# Reading a nanobody interface, swap by swap

The target was a Tat pathway signal sequence domain protein from Microbacterium esteraromaticum, possibly a single domain of it.

Target sequence: MSENEQTGISRRTVTKAMAWAVPAVAVASTVPFAAASYVPVELTGIACKEPGNPKYYRFQVVITNDNPYPVTVEFDQLDIEGVKRDVDPTSTTVPPNTKRTITIRAGLYGDSANGTATLYYTIDGVQSTAATGFNDLPPTTGGGAGCTLQTFPFQSDVAI

Starting nanobody (VHH): EVQLLESGGGLVQAGDSLRLSCAASGRIDSTFPFGWFRQAPGKEREFVAAIKWTNGRTYYADSVKGRFTISRDNAKNTVYLQMNSLKPEDTAIYYCAANSNPGYYNVKDAGSYDYWGQGTQVTVSS

Structure prediction before any mutation:
């Protein structure tokens, strides 16, 4: 990876040159540049606790695919307060030129309404992380009232 | 600490199949990928295939897609590489590798792997 090269990675520069600009030379692939620049994956900090047995956290994730091709994001694990948990769904494939909001779920085991979450995700073999704080999550009483479809749709796409 | 031991290499003819094994010992974070790399004489080590331990997701170099299959056996703590339709160009020392630093890796980059086996020779004759 080119050291100090901050070039060529923007939403508007999806050209052949960009595909070529990650030369080559086992130059460490450090500006996780392609994945970070072209497909931002963000935890919004909007979360809720759903009741039941088992109980779950839901987190809102926003994925921005500004590429002319579909991109698959693998949701590897969600670390909540130092405990790594499996994630449902395990992946999503975002169409070209699409911003996707999607809900992910992870097990809730004795967990607080406040904390930090770190999502481990993989795009085309490159694992990266996205993190957020969350605060004052509604309690699990009321049958999941804090987990509304308006805030936590299964998925919702906007063309970009 | 992770220790890796490859086995299953040998001399075969073009078109034959061969299965490599990589036995892992020690404690492995469930998010660690395992990879197979190969190195032919005079060439740099190149990516062949990778698998994530916990969910079984796989990745392949274009040159081996459709011919090679990586798999795992959780009970035996072992990763396999099934190599079908072997070609003389597949001749190399094959290395098993494991990553120990989740969250900051590329499965196709040898530099992302911290643990390496000693390698097993695969030779494919014409």

All structures and outcomes here are model predictions, and none has been checked by experiment. Numbering runs sequentially along each chain rather than following an antibody scheme.

The site lay mainly on target strands, including Glu74 to Gln77 and Val126 to Thr129, with Thr122 and the loop residues Thr90, Asp124 and Gly125. At the start, the binder's CDR2 faced the acidic Glu74 and Asp76, while its CDR3 ran along Asp124 to Gln127. Each candidate was built from the incumbent, the best design so far, and compared with it.

## Candidate 1

Arg57→Gln/Tyr59→His/Tyr105→Gln gave a large predicted loss. In the binder's CDR2, Arg57 had formed a salt bridge with target Glu74, and Tyr59 had hydrogen-bonded to the same carboxylate. In CDR3, Tyr105 had lain against target Gln127. The candidate had no reliable pose, but removing a charge and shortening both tyrosines plausibly weakened both loops' hold.

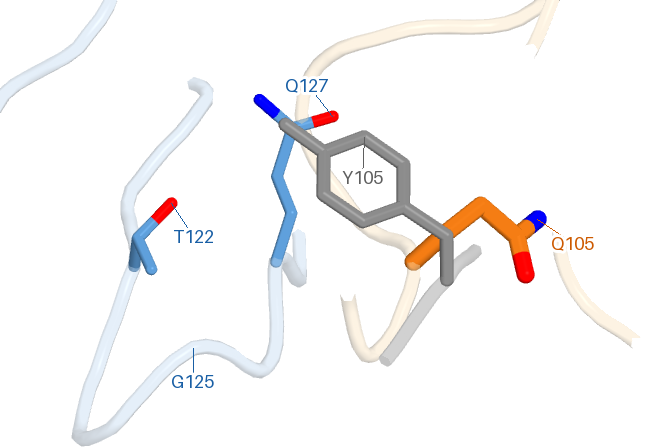
Tyr105→Gln laid onto the earlier pose near target Thr122, Gly125 and Gln127, with the old side chain gray, the new one orange and target residues blue. These views use one predicted model apiece and draw its polar contacts as dashes; a bond that most other predictions lack is treated as absent in the text.

## Candidate 2

A large predicted loss followed Tyr59→Asn/Gly103→Leu/Asn106→His. The binder's Gly103 backbone had hydrogen-bonded to target Gln127, and its Asn106 had rested on target Val126. Asparagine at 59 probably lacked tyrosine's reach toward target Glu74, though no dependable complex emerged to separate the three effects.

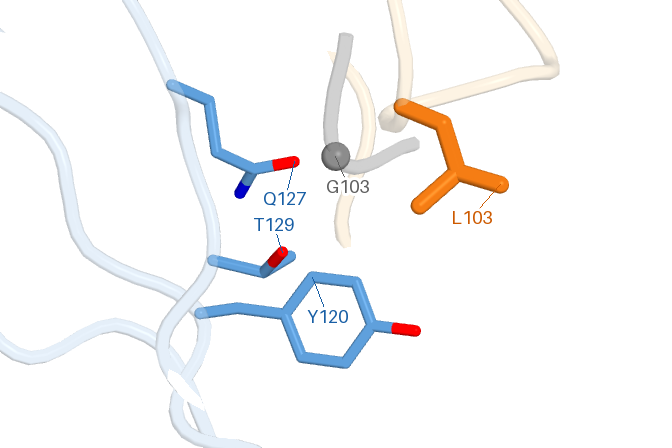
Gly103→Leu superimposed on the earlier pose, with target Tyr120, Gln127 and Thr129.

## Candidate 3

Phe32→Trp/Gly103→Pro produced a predicted loss and an uncertain pose. Binder Phe32, in CDR1, had made no steady contact, whereas Gly103 had reached target Gln127 through its backbone. Proline restricts a backbone that glycine leaves flexible, which may have been awkward in this design. The starting design remained the incumbent.

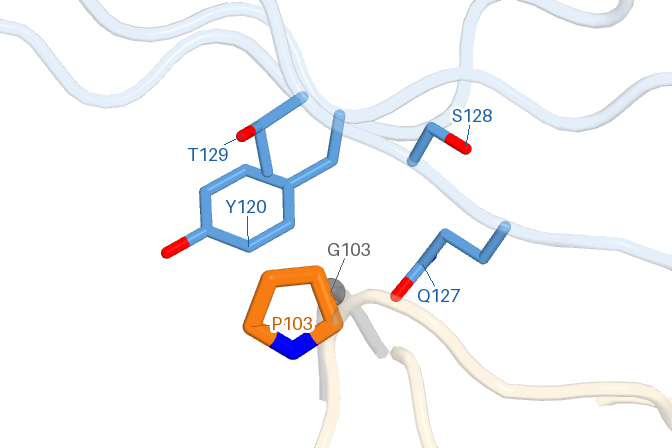
Gly103→Pro placed in the earlier pose beside target Tyr120, Gln127, Ser128 and Thr129.

## Candidate 4

With Gly103→His/Tyr104→Gln/Tyr105→Leu, the predicted loss was large. Binder Tyr104 had only grazed target Gln127 and Thr129, but both its neighbours had hydrogen-bonded to Gln127. Rewriting three consecutive CDR3 residues may have disturbed the loop's fit to that strand; the model could not place the candidate with confidence.

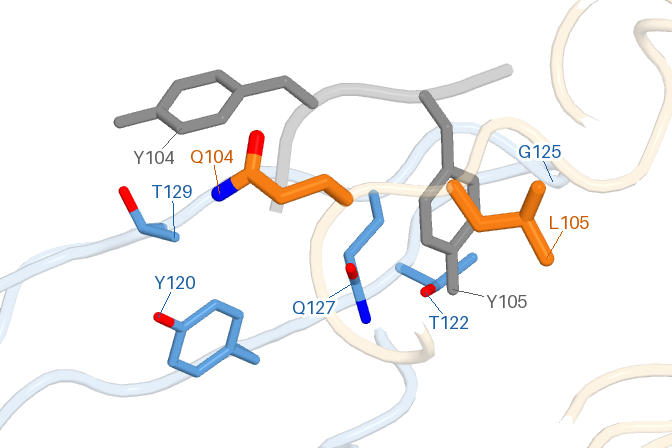
Tyr104→Gln/Tyr105→Leu with target Tyr120, Thr122, Gly125, Gln127 and Thr129.

## Candidate 5

Gly103→Pro/Val107→Ile also brought a large predicted loss. Binder Val107 had paired backbone to backbone with target Gly125 and sat against it. Glycine allows a close approach, so isoleucine's extra carbon may have been hard to accommodate. Without a trustworthy pose, its effect could not be separated from the proline's.

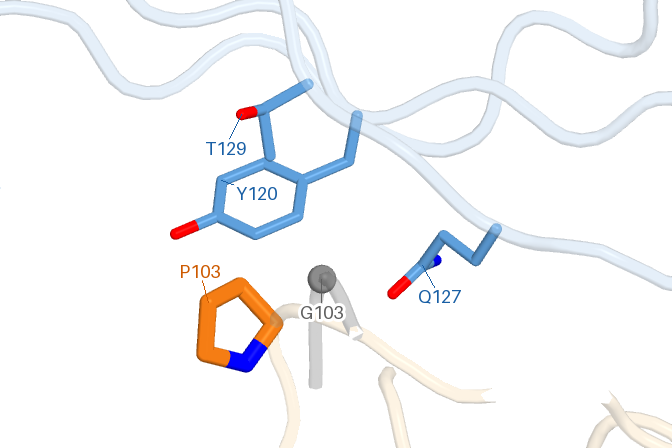
Gly103→Pro overlaid on the earlier pose near target Tyr120, Gln127 and Thr129.

## Candidate 6

Ser30→Glu/Pro33→Ala/Thr54→Val gave a predicted gain and became the incumbent. In CDR2, Thr54 had lacked a steady contact, but Val54, with a methyl replacing the hydroxyl, settled against target Gln77. In CDR1, Glu30 only brushed target Gln77 and Lys84, and position 33 still had no lasting contact.

The pose also shifted. Binder Lys52 gave up its salt bridge with target Glu74 and gained a hydrogen bond to target Gln127. Binder Asn55 bonded to target Asp76, and binder Tyr104 met target Val126. The benefit may have come from this reseating, and no single swap could claim it.

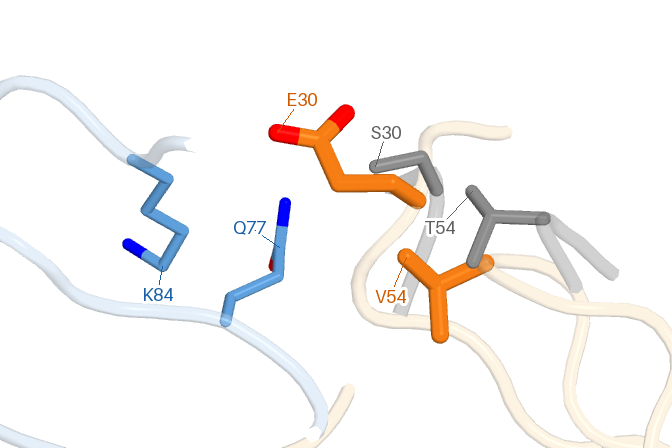
Ser30→Glu/Thr54→Val with target Gln77 and Lys84.

## Candidate 7

Phe32→Trp/Gly103→Pro, applied to the new incumbent, yielded a predicted gain and was carried forward. Binder Trp32 made no steady contact, and Pro103 kept the backbone hydrogen bond to target Gln127. Next door, binder Tyr104 left target Val126 and hydrogen-bonded to target Thr129.

The same pair had been a predicted loss in candidate 3, so its value depended on the surrounding sequence. Perhaps a stiffer CDR3 helped only once the pose had shifted.

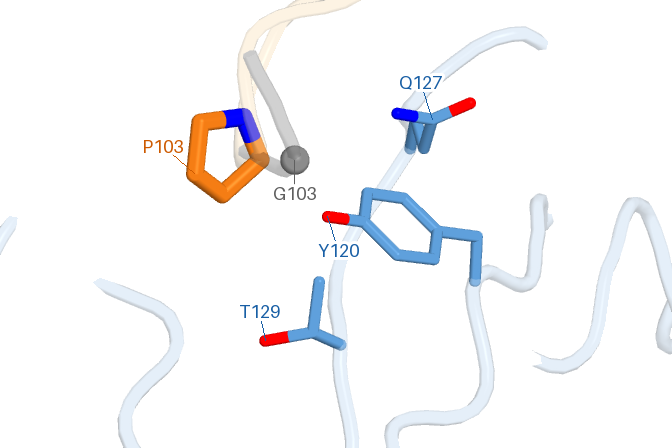
Gly103→Pro with target Tyr120, Gln127 and Thr129.

## Candidate 8

Tyr104→Glu/Asn106→Phe led to a large predicted loss, with no convincing pose. Binder Tyr104 had leaned on target Ser128 and bonded to target Thr129, while Asn106 had touched target Val126. Glutamate added negative charge near an already acidic site, and phenylalanine may have been too bulky at 106.

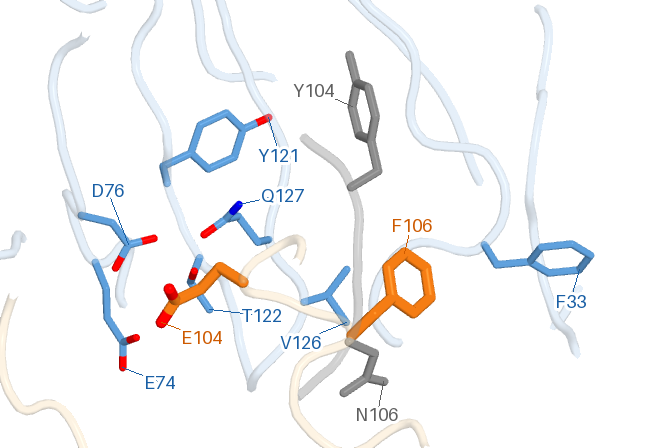
Tyr104→Glu/Asn106→Phe laid onto the earlier pose, with target residues including Thr122, Val126 and Gln127.

## Candidate 9

The predicted loss from Asn101→Gly/Tyr105→Thr was large. Both binder positions had engaged target Gln127, Asn101 through a hydrogen bond and Tyr105 through packing and backbone pairing. Glycine has no side chain and threonine covers far less surface than a ring, which could explain why the complex became uncertain.

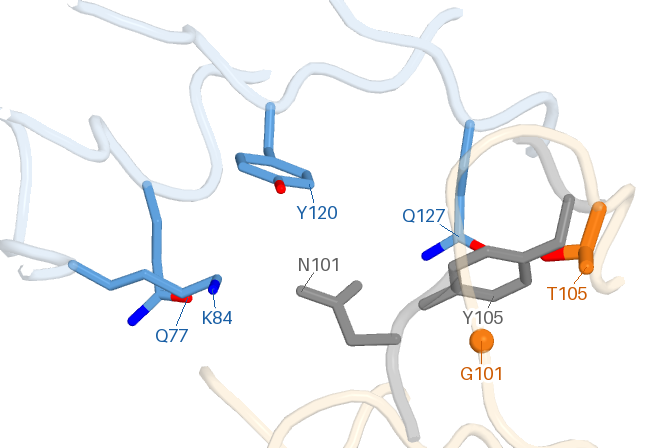
Asn101→Gly/Tyr105→Thr with target Gln77, Lys84, Tyr120 and Gln127.

## Candidate 10

Arg57→Tyr/Tyr104→Met came out as a large predicted loss, without a dependable pose. In the incumbent, binder Arg57 formed salt bridges with target Glu74 and Asp76 and hydrogen-bonded to the backbone of target Thr90. Tyrosine cannot supply that charge, and methionine was unlikely to replace Tyr104's hydrogen bond to target Thr129.

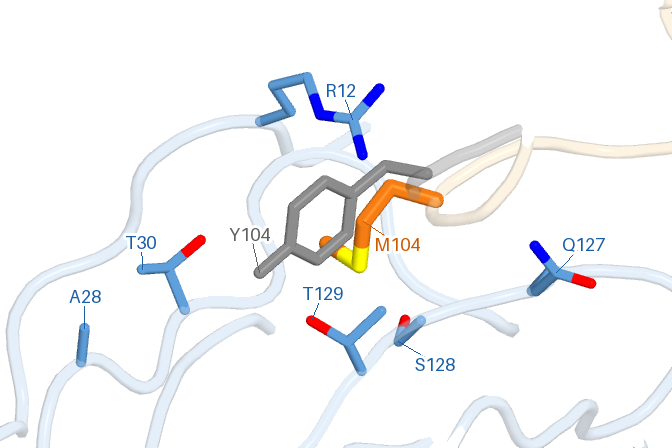
Tyr104→Met superimposed on the earlier pose, with target residues including Gln127, Ser128 and Thr129.

## Candidate 11

For Lys52→Gly/Tyr105→Phe, the result was a large predicted loss. Binder Lys52 had tied the site together, forming a salt bridge with target Asp76 and hydrogen bonds to target Thr122 and Gln127. Deleting that side chain seemed more drastic than removing Tyr105's hydroxyl, although the unresolved pose left either explanation open.

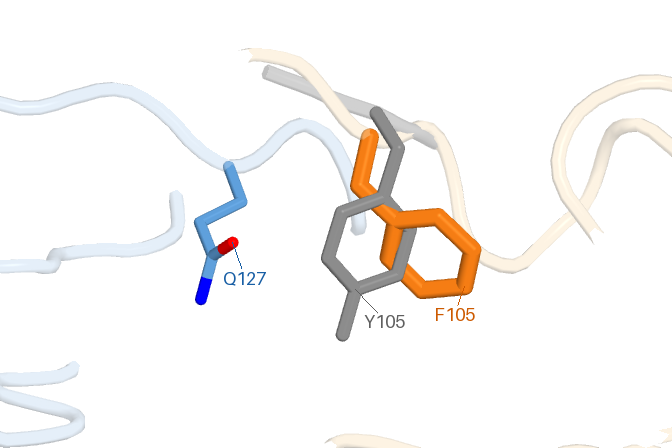
Tyr105→Phe beside target Gln127.

## Candidate 12

Arg57→Lys/Tyr105→Gln registered a large predicted loss and could not be placed reliably. Lysine preserved the charge at binder position 57, but lacks the broad guanidinium group with which arginine had spanned target Glu74, Asp76 and Thr90. Since the ring against target Gln127 went too, this did not prove that lysine alone was unsuitable.

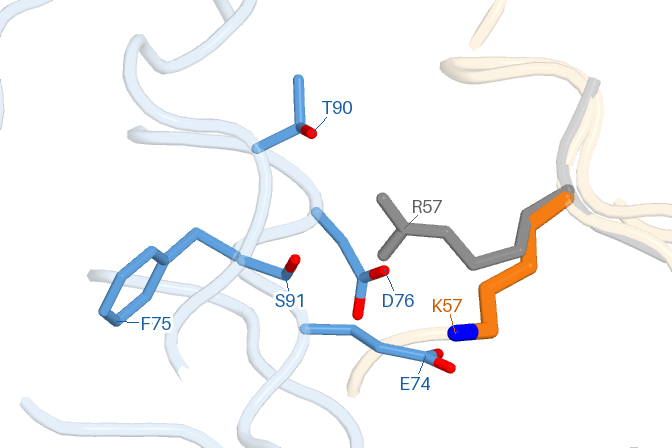
Arg57→Lys set into the earlier pose near target Glu74, Asp76 and Thr90.

## Candidate 13

Asn101→Phe/Val107→Asn resulted in a large predicted loss. Phenylalanine's side chain cannot hydrogen-bond, whereas binder Asn101 had bonded to target Gln127. Asparagine put a polar amide where Val107 had fitted against target Gly125. Either mismatch might account for the lack of a settled pose.

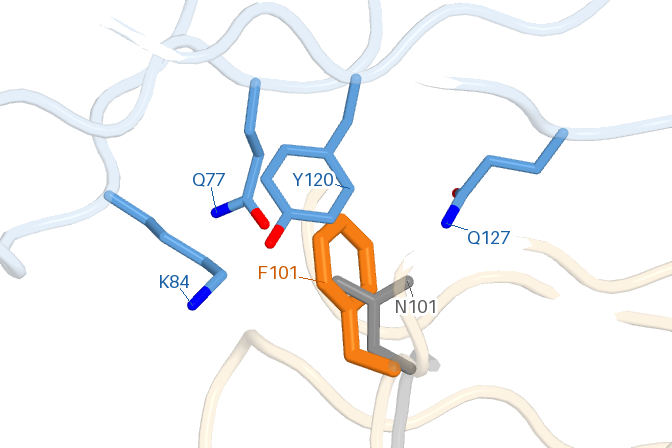
Asn101→Phe overlaid on the earlier pose, with target Gln77, Lys84, Tyr120 and Gln127.

## Candidate 14

Another large predicted loss came with Thr31→Ser/Pro102→Val/Tyr105→Met. Binder Thr31 had only skimmed target Gln77 and Lys84, but the backbones of Pro102 and Tyr105 had both bonded to target Gln127. The pose was uncertain; losing the two rings may have loosened the loop that presented those backbone groups.

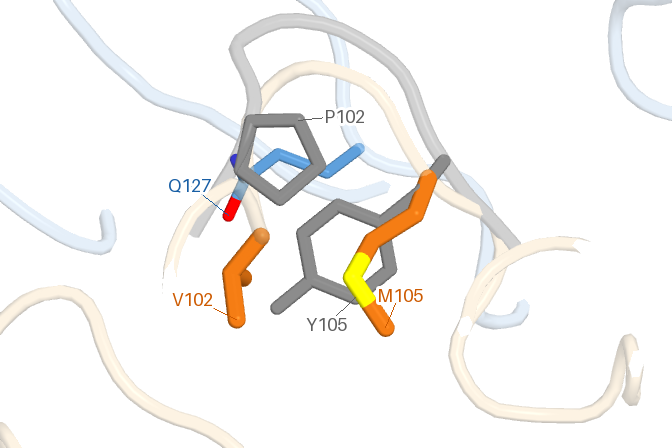
Pro102→Val/Tyr105→Met laid onto the earlier pose beside target Gln127.

## Candidate 15

Thr31→Asp/Pro103→Gln/Val107→Asn ended in a large predicted loss, again with no credible pose. Binder Pro103 and Val107 had held target Gln127 and Gly125 through backbone hydrogen bonds. Such bonds can survive a swap in principle, but they depend on loop shape, which these side chains may have altered.

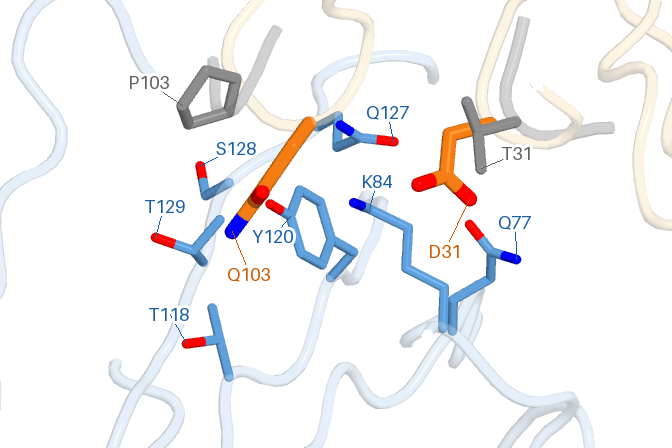
Thr31→Asp/Pro103→Gln placed in the earlier pose, with target residues including Gln77, Lys84 and Gln127.

## Candidate 16

Glu30→Asp/Tyr104→Arg delivered a predicted gain and became the incumbent. Binder position 30 had no steady contact before or after. At 104, tyrosine's packing on target Ser128 and bond to target Thr129 gave way to an arginine hydrogen bond with Ser128.

A long, positive hydrogen-bond donor may have suited this spot better than the glutamine, glutamate or methionine tried earlier. All had been accompanied by other swaps, however, and the contacts alone did not explain the gain.

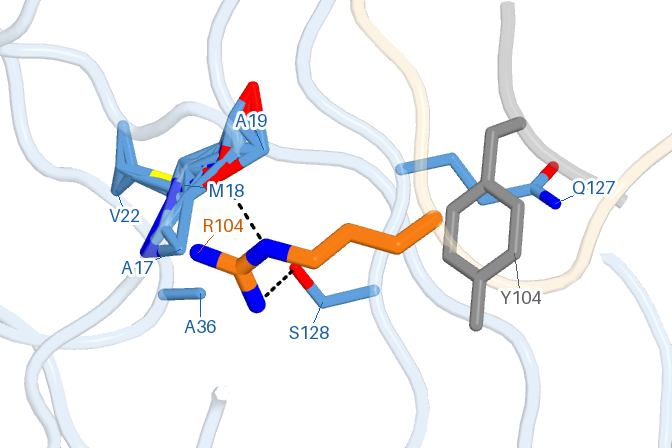
Tyr104→Arg with target residues including Gln127 and Ser128.

## Candidate 17

Asp109→Glu/Ser112→Leu caused a large predicted loss and left the pose in doubt. Neither CDR3 residue had steadily touched the target in the incumbent, so interface contacts offered no explanation. They may have supported the loop's own conformation.

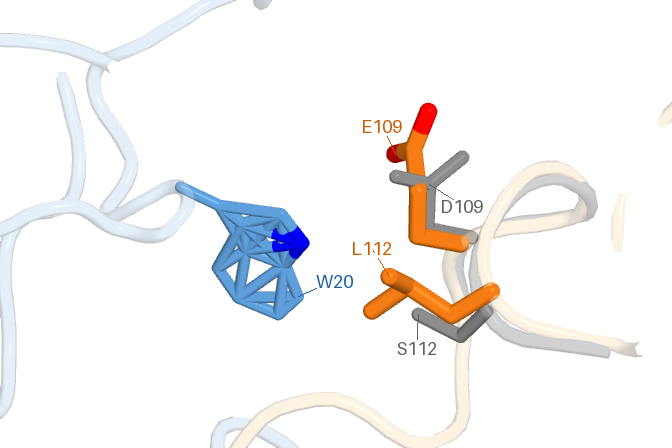
Asp109→Glu/Ser112→Leu superimposed on the earlier pose, with target Trp20.

## Candidate 18

Lys52→Trp/Ser112→Gly showed a large predicted loss, with no reliable complex. Tryptophan put a bulky, neutral ring where binder Lys52 had linked target Asp76, Thr122 and Gln127. Like glycine in candidate 11, it could not form the salt bridge, although the swap at the non-contacting Ser112 may also have contributed.

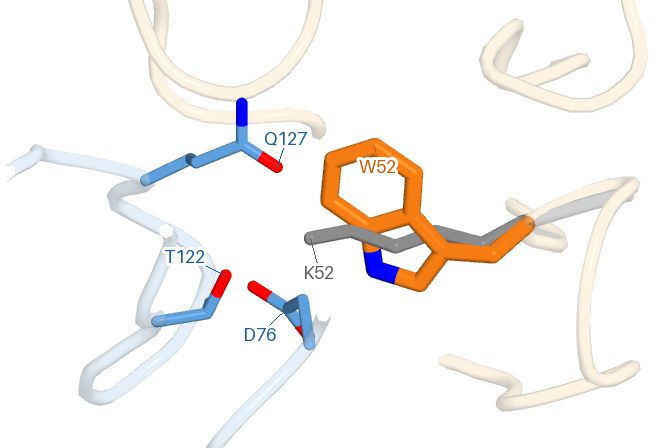
Lys52→Trp overlaid on the earlier pose near target Asp76, Thr122 and Gln127.

## What the target wants

The best design overall was candidate 16, a large predicted gain over the start, with a confidently modelled interface. It carried Ser30→Asp/Phe32→Trp/Pro33→Ala/Thr54→Val/Gly103→Pro/Tyr104→Arg.

Final sequence: EVQLLESGGGLVQAGDSLRLSCAASGRIDDTWAFGWFRQAPGKEREFVAAIKWVNGRTYYADSVKGRFTISRDNAKNTVYLQMNSLKPEDTAIYYCAANSNPPRYNVKDAGSYDYWGQGTQVTVSS

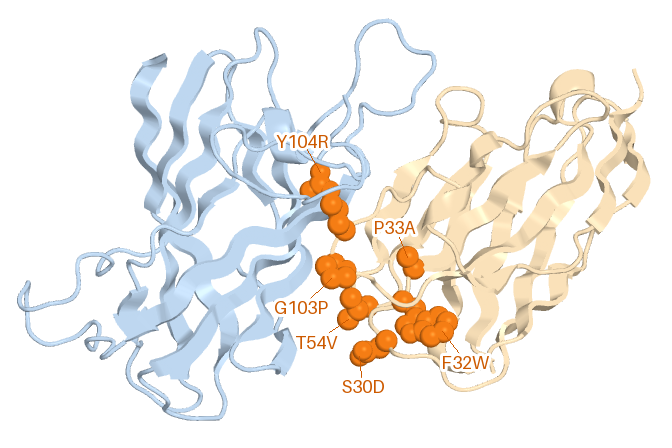
The whole final complex, with the target pale blue, the binder pale orange and side chains that differ from the start as orange spheres.

In CDR2, the predictions favored positive charge and hydrogen-bond donors facing the target's acidic patch. Binder Lys52 served target Asp76, Thr122 and Gln127. Binder Arg57 and Tyr59 converged on target Glu74, with the arginine also reaching target Thr90 and the tyrosine covering target Thr122 and Gly125.

In CDR3, they favored a loop shaped to follow the target's strand. Binder Asn101 and the backbones of Pro102, Pro103 and Tyr105 gathered around target Gln127, against which Tyr105 also packed. Binder Arg104 bonded to target Ser128, the compact Asn106 and Val107 fitted against target Val126 and Gly125, and Lys108 paired with target Asp124.

The predictions argued against removing the CDR2 charges, replacing Tyr59 or Tyr105, or adding bulk at binder positions 106 and 107, though every such swap came with others. Gains arose mostly from changes around the edges of the interface that preserved its backbone hydrogen bonds, and the worth of a swap depended on the design that received it.